Q: A phenylalanine on a helix stands out in this site on the Streptococcus peptidase C26 domain protein. How does a nanobody meet it?

Target sequence: MRQNKPILAICRGVQLVNVAFGGTLNQEIEGHWQGLPFGTSHSIETVDGSVVSKLFGKESQVNSVHRQSIKDLAPNFRVTAVDPRDQTVEAIESIDEHRIIGLQWHPEFLVNEEDGNLELFEYLLNEL

Starting nanobody: QVQLQESGGGLVQAGGSLRLSCAASGGTDNLDIMGWFRQAPGKEREFVAASIKQYGTTYYADSVRGRFTISRDNAKNTVYLEMNSLKPEDTAVYYCAAKRLDFDGFIIRLLELFWGQGTQVTVSS

Here is the predicted structure of the unmutated complex.
Amino acid sequence: MRQNKPILAICRGVQLVNVAFGGTLNQEIEGHWQGLPFGTSHSIETVDGSVVSKLFGKESQVNSVHRQSIKDLAPNFRVTAVDPRDQTVEAIESIDEHRIIGLQWHPEFLVNEEDGNLELFEYLLNEL
Amino acid sequence: QVQLQESGGGLVQAGGSLRLSCAASGGTDNLDIMGWFRQAPGKEREFVAASIKQYGTTYYADSVRGRFTISRDNAKNTVYLEMNSLKPEDTAVYYCAAKRLDFDGFIIRLLELFWGQGTQVTVSS
């Protein structure tokens, strides 16, 4: 019997799942380290029909605190968001039964008083 | 088996207040999300409010923001909904929900979702 519980990987977690399934990383990138994860530093553009596009829309602002990024994506994933400035992969999702979503930013620190981070909550509650 | 027990519903006049409670029992480890949904006659169940323990955050539907307050007593595995300035549109069955999450560094495993039986809130005009 298969046991594929939904997984959300964030920040380093998305890099780890990519490598675990056979992908590779860029070891040193620039422009993706804002220091503390509070506030946003760049946009992402999402792929229509993806989970991330349903949650965050076609374009959104995100934070960034990483010096590595996905280089070669493992074959069981597709890219679902990029930073349009340099095409850095910012989100992935599995195309098989593993049910994995990966976000390169820290959505958990994008909190504000006006239902901030509702997108993360909707994913955590509704993903089955 | 996790069980969720709601209480505090009832009949109230428009402009009034109610406090709902939801106590979790039976294997309550890692019930990280606890919150409230509601379903009015002839409508789909809709989100009301939720708390995520790991991040210390709360979320509200736009229709209740500023009027409802969610709070949580982790020692009692209980979540509360303080409902103020109630309107006839708030009339619904209110359901408690809880979701188990497993945090492993930057990997989050999404586990079971539990529902209570619901408690009726009726707001008369």
């Amino acid at each position: 019997m298969r046991q594929n519980k939904p997984i959300l990987a964030i920040c380093r977690g998305v890099q780890l799942v990519n490598v675990a399934f056979g992908g590779t990383l860029n070891q040193e990138i620039e422009g993706h380290w804002q220091g503390l994860p509070f506030g946003t530093s760049h946009s992402i553009e999402t792929v229509d029909g993806s989970v991330v596009s349903k949650l965050f829309g076609k374009e959104s602002q995100v934070n960034s605190v990483h010096r590595q990024s996905i280089k070669d994506l493992a074959p069981n994933f597709r890219v679902t968001a990029v930073d349009p400035r340099d095409q850095t992969v910012e989100a992935i999702e599995s195309i098989d039964e593993h049910r994995i979503i990966g976000l390169q930013w820290h959505p958990e620190f994008l909190v504000n008083e006006e239902d901030g981070n509702l997108e993360l909550f909707e994913y955590l509650l509704n993903e089955l | 088996q996790v069980q969720l027990q709601e209480s505090g519903g009832g009949l109230v006049q428009a402009g009034g207040s109610l406090r709902l409670s939801c106590a979790a029992s039976g294997g309550t480890d890692n019930l990280d999300i606890m919150g409230w949904f509601r379903q009015a006659p002839g409508k789909e169940r809709e989100f009301v409010a939720a708390s995520i323990k790991q991040y210390g955050t709360t979320y509200y539907a736009d229709s209740v923001r500023g009027r409802f307050t969610i709070s949580r007593d982790n020692a009692k595995n209980t979540v509360y909904l303080e409902m103020n300035s109630l309107k006839p549109e708030d009339t619904a069955v209110y359901y408690c929900a809880a979701k188990r999450l497993d945090f492993d560094g930057f990997i989050i495993r999404l586990l079971e979702l539990f529902w209570g039986q619901g408690t009726q809130v009726t707001v008369s005009s």

A: The structures and outcomes here are all computational predictions, with no experimental measurement behind them. Numbering runs sequentially along each chain, without an antibody scheme. The phenylalanine is target F121, covered by the binder's I33, F47, A50, I52 and Y59. Meanwhile the binder's CDR3 loop pairs its backbone with target P6, L8 and I10, along a strand.

Q: Is I33L with F106E a gain or a loss for binding?

A: A predicted gain, so this becomes the running best. In CDR3, F106 packs against target I10, C11, R12 and H106. E106 gives up that packing but keeps the backbone bond to I10, adding a salt bridge to R12 and a hydrogen bond to its backbone. In CDR1, L33 holds target F121 and L125 but loses L124. Pairing an acid with arginine plausibly helps, though the swaps' effects cannot be separated.

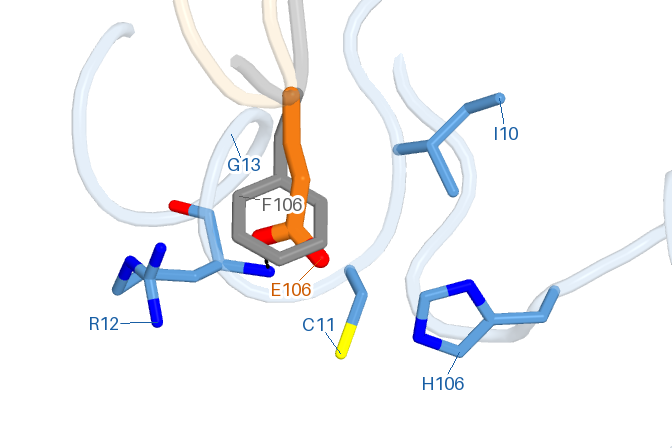
F106E beside target I10, R12 and H106, with the old side chain gray, the new one orange and target residues blue. Only one of the repeated predictions is pictured each time, with dashes for its possible hydrogen bonds; the text goes by what most predictions agree on, which may be fewer bonds.

Q: Choose a label for A50L with Y59Q: beneficial, detrimental or neutral.

A: Strongly detrimental, as modelled. Both sit in CDR2. L50 adds target L125 to alanine's contact with F121, while Q59 trades tyrosine's packing on target V111 and F121 for L118. Losing an aromatic ring over this hydrophobic patch may be costly, or the leucine may crowd it.

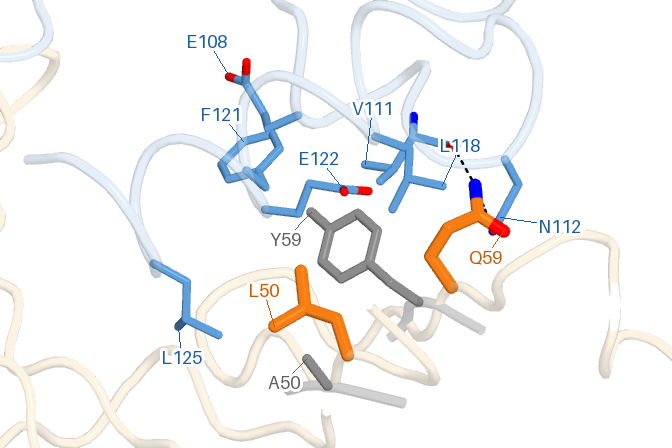
Y59Q and A50L near target V111, L118, F121 and L125.

Q: What verdict does I108V with L113A get?

A: Unfavourable; predicted binding falls sharply. In the running best, binder I108 packs on target L8 and bonds to its backbone, while binder L113 rests on target L125. The variant has no reliable placement. Trimming two hydrophobic CDR3 side chains may leave the loop too little grip.

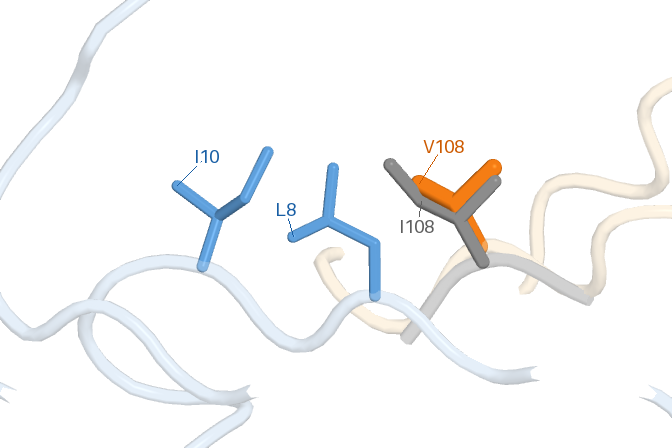
I108V next to target L8 and I10.

Q: Does I108E with R109N gain or lose?

A: It seems to lose heavily, and the prediction settles on no clear binding position. Binder R109 only grazes target P6 and I7, whereas I108 lies against target L8. A charge on that nonpolar surface is the likelier problem, though neither swap is isolated.

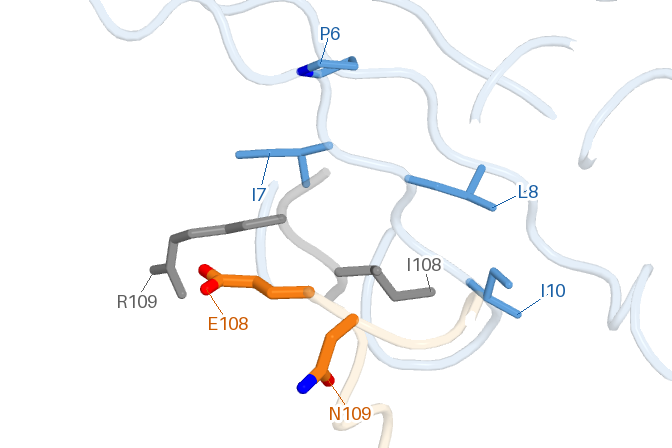
I108E and R109N along target P6, I7, L8 and I10.

Q: Which label fits L110K?

A: Detrimental, by a wide computed margin. The binder's L110 bonds to the backbone of target P6 and packs on P6 and L124, bridging two stretches of the target. With lysine, the complex cannot be placed with confidence. This nook probably accommodates a charged side chain poorly.

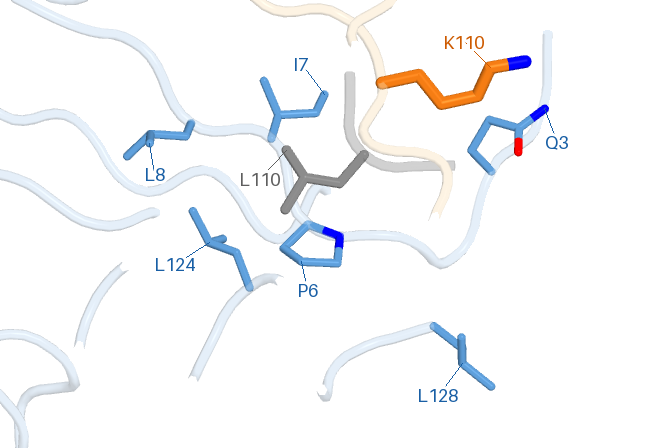
L110K among target P6, L8, L124 and L128.

Q: Your verdict on T57S with K99R?

A: Favourable; predicted binding rises, and both swaps join the running best. Binder position 57, in CDR2, has no lasting target contact either way. In CDR3, K99 packs on target L124 and L125 and bonds to the L124 backbone. R99 loses the packing but bonds to the backbones of both L124 and N126. Arginine's extra donors should suit the carbonyls at a helix end, although serine may contribute too. Binder L113 also picks up target N126 and E127.

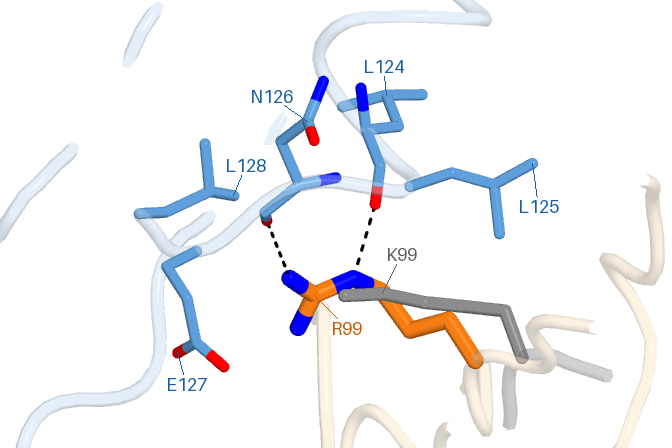
K99R beside target L124, L125 and N126.

Q: Gain or loss for Y59T with I108V?

A: Seemingly a large loss. Binder T59 keeps target V111 and exchanges L118 for F121. V108 preserves the backbone bond to target L8 but no longer packs on it, and binder R99 loses its bond to target N126. Both swaps shrink a packing side chain. I108V has now appeared in two much weaker designs, which casts suspicion on it without isolating it.

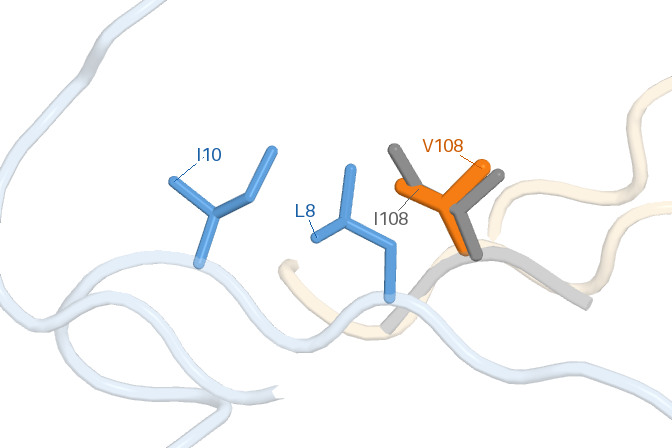
I108V against target L8 and I10.

Q: Is L113H beneficial, detrimental or neutral?

A: Markedly detrimental in the prediction. Binder L113 packs on target L125, N126 and E127, while histidine only brushes L125 and L128. Binder R99 also shifts its bond from target N126 to L128. A flat, polar ring apparently fits this helix end less well than leucine.

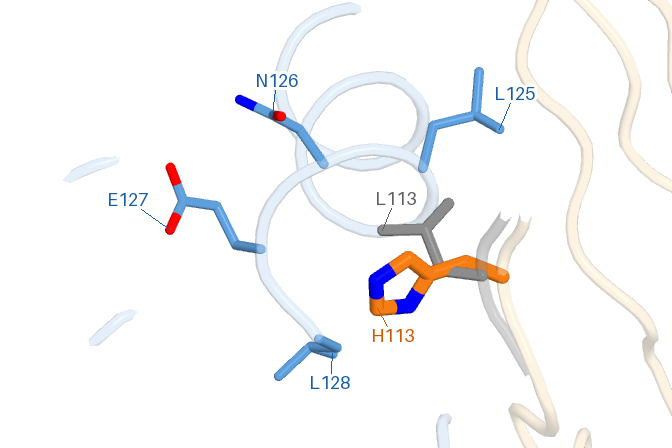
L113H near target L125, N126, E127 and L128.

Q: How do you judge Y59W?

A: Favourable; modelled binding goes up, and this becomes the running best. Binder Y59 packs on target V111 and L118. Tryptophan keeps both, adds E108 and F121, and hydrogen-bonds to the backbone of the target's L110. Its broad ring and NH donor seem well matched to a hydrophobic patch edged by loop backbone. Nearby, binder S57 gains a bond to the target E108 backbone and Y55 reaches target F109, although binder I52 leaves F121.

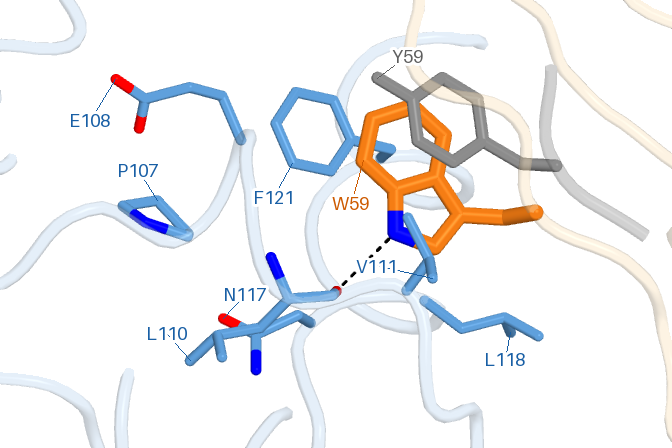
Y59W among target E108, L110, V111, L118 and F121.

Q: Is A50L with L110W a gain or a loss?

A: A large predicted loss. Binder A50 scarcely meets target L125, while L50 packs on F121. Binder W110 keeps the backbone bond to target P6 and packing on P6 and L124, exchanging L128 for I7 and L8. Elsewhere, the bonds from binder R45 to target N126 and from S57 to target E108 disappear. Added bulk may nudge the nanobody out of position, but either swap could be responsible.

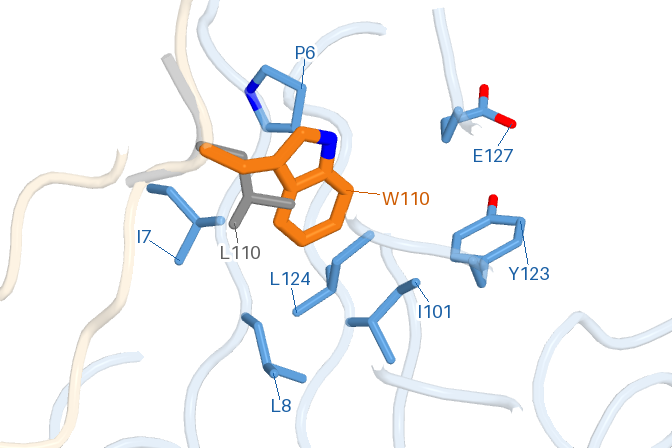
L110W beside target P6, I7, L8 and L124.

Q: What label does E106V take?

A: Detrimental, and strongly so by prediction. Valine keeps the backbone bond to target I10 and packs on R12 and G13, but loses glutamate's hydrogen bond to the R12 backbone. Binder I107 also slips off target V17. Removing the acid relieves a like-charge approach to target E108, yet its polar contact appears to be worth more.

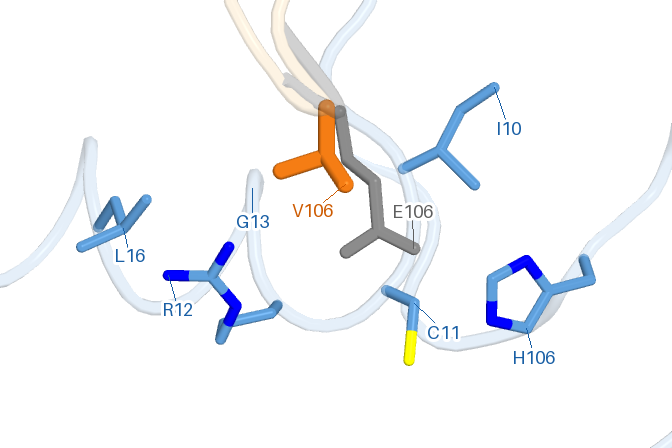
E106V near target I10, R12 and G13.

Q: And the verdict on Y55W with L110R?

A: Unfavourable; expected binding drops steeply. In the running best, CDR2's Y55 packs on target E108 and F109, and binder L110 nestles among target P6, L124 and L128. The variant yields no dependable arrangement. Arginine may repeat lysine's mismatch at 110, which leaves the tryptophan's own effect unknown.

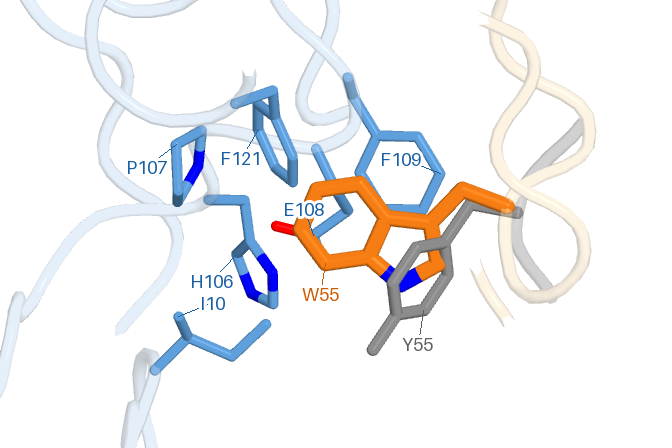
Y55W near target E108, F109 and F121, with the variant laid onto the earlier design's pose.

Q: Does S57K come out ahead or behind?

A: Behind, a plain predicted loss. Binder S57 bonds to the backbone of target E108, whereas lysine makes only glancing contact with E108 and N112. Binder Y55 also moves from target F109 to F121. No salt bridge appears despite the nearby acid, so a short hydroxyl seems more useful here than a long positive side chain.

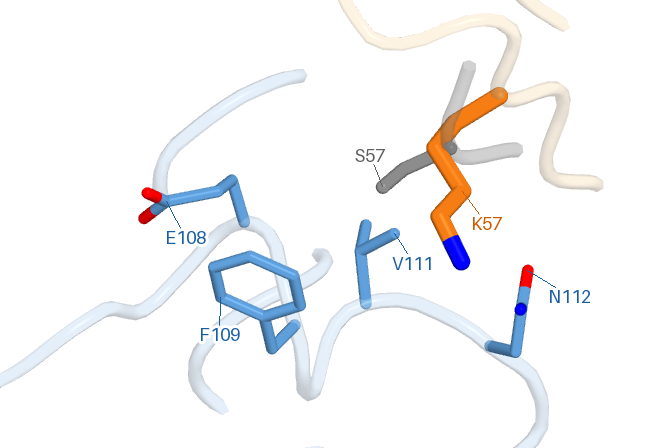
S57K beside target E108, F109 and N112.

Q: Pick a label for L33W with R109F.

A: Heavily detrimental, as computed. Binder L33 packs on target L124 and L125, but tryptophan retains only L125. Binder F109 keeps arginine's contact with target I7 and adds R2. The framework's F37 and R45 both lose target N126. The large ring at 33 may disturb the fit against the helix, though these contacts do not settle which swap matters.

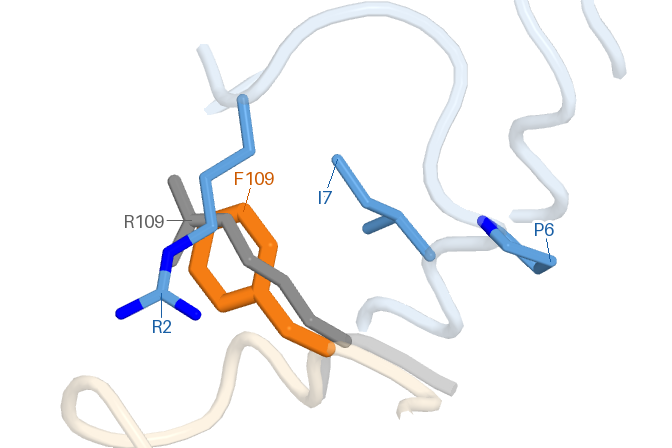
R109F near target R2, P6 and I7.

Q: What is the verdict on L33T with E106L?

A: Unfavourable; predicted binding falls far, and the variant's position is uncertain. Threonine offers less hydrophobic surface to target L124 and L125, and leucine lacks the carboxylate to bond with the target R12 backbone. That echoes E106V, although both swaps may contribute.

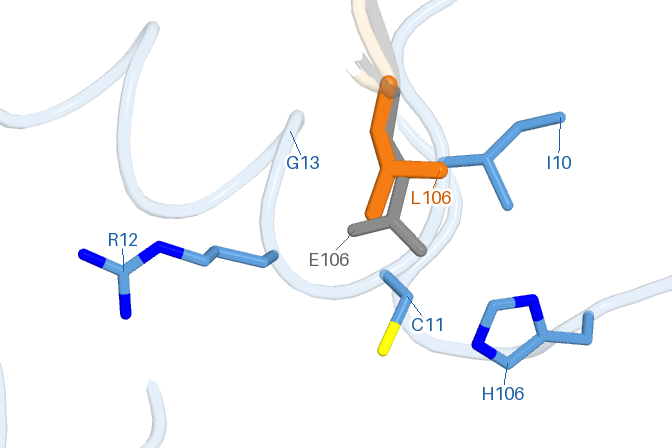
E106L beside target I10, R12 and H106.

Q: Which design is best overall?

A: The one carrying I33L, T57S, Y59W, K99R and F106E. It is predicted to bind far better than the start, with a confidently modelled interface.

Final nanobody: QVQLQESGGGLVQAGGSLRLSCAASGGTDNLDLMGWFRQAPGKEREFVAASIKQYGSTWYADSVRGRFTISRDNAKNTVYLEMNSLKPEDTAVYYCAARRLDFDGEIIRLLELFWGQGTQVTVSS

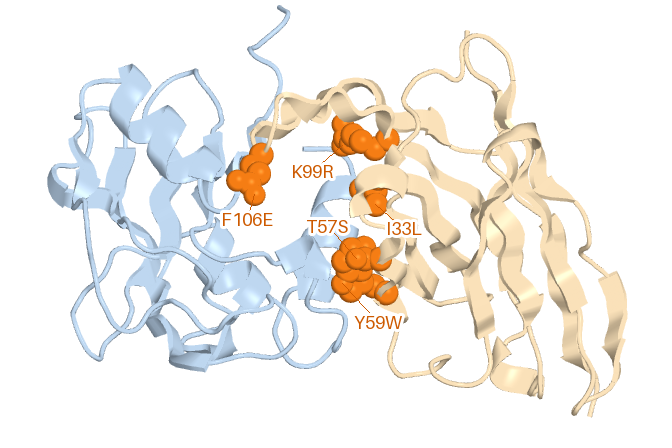
The whole final complex, with the target pale blue, the binder pale orange and side chains that differ from the start as orange spheres.

Q: What does this target want from a binder?

A: The predictions favour a CDR3 that pairs its backbone with target P6, L8 and I10. On the binder, they favour glutamate at 106 beside target R12, isoleucine at 108 against L8, and leucines at 110 and 113 around the helix end. In CDR2, they favour tryptophan at 59 over target V111, L118 and F121, and serine at 57 to bond with the E108 backbone. Binder L33 and R99 suit target L124 to N126, though each arrives with another swap.

Among single swaps, the predictions argue against lysine at binder 57 or 110, histidine at 113 and valine at 106. Paired swaps suggest, less firmly, avoiding smaller side chains at 59 and 108, and extra bulk at 33, 50 and 110.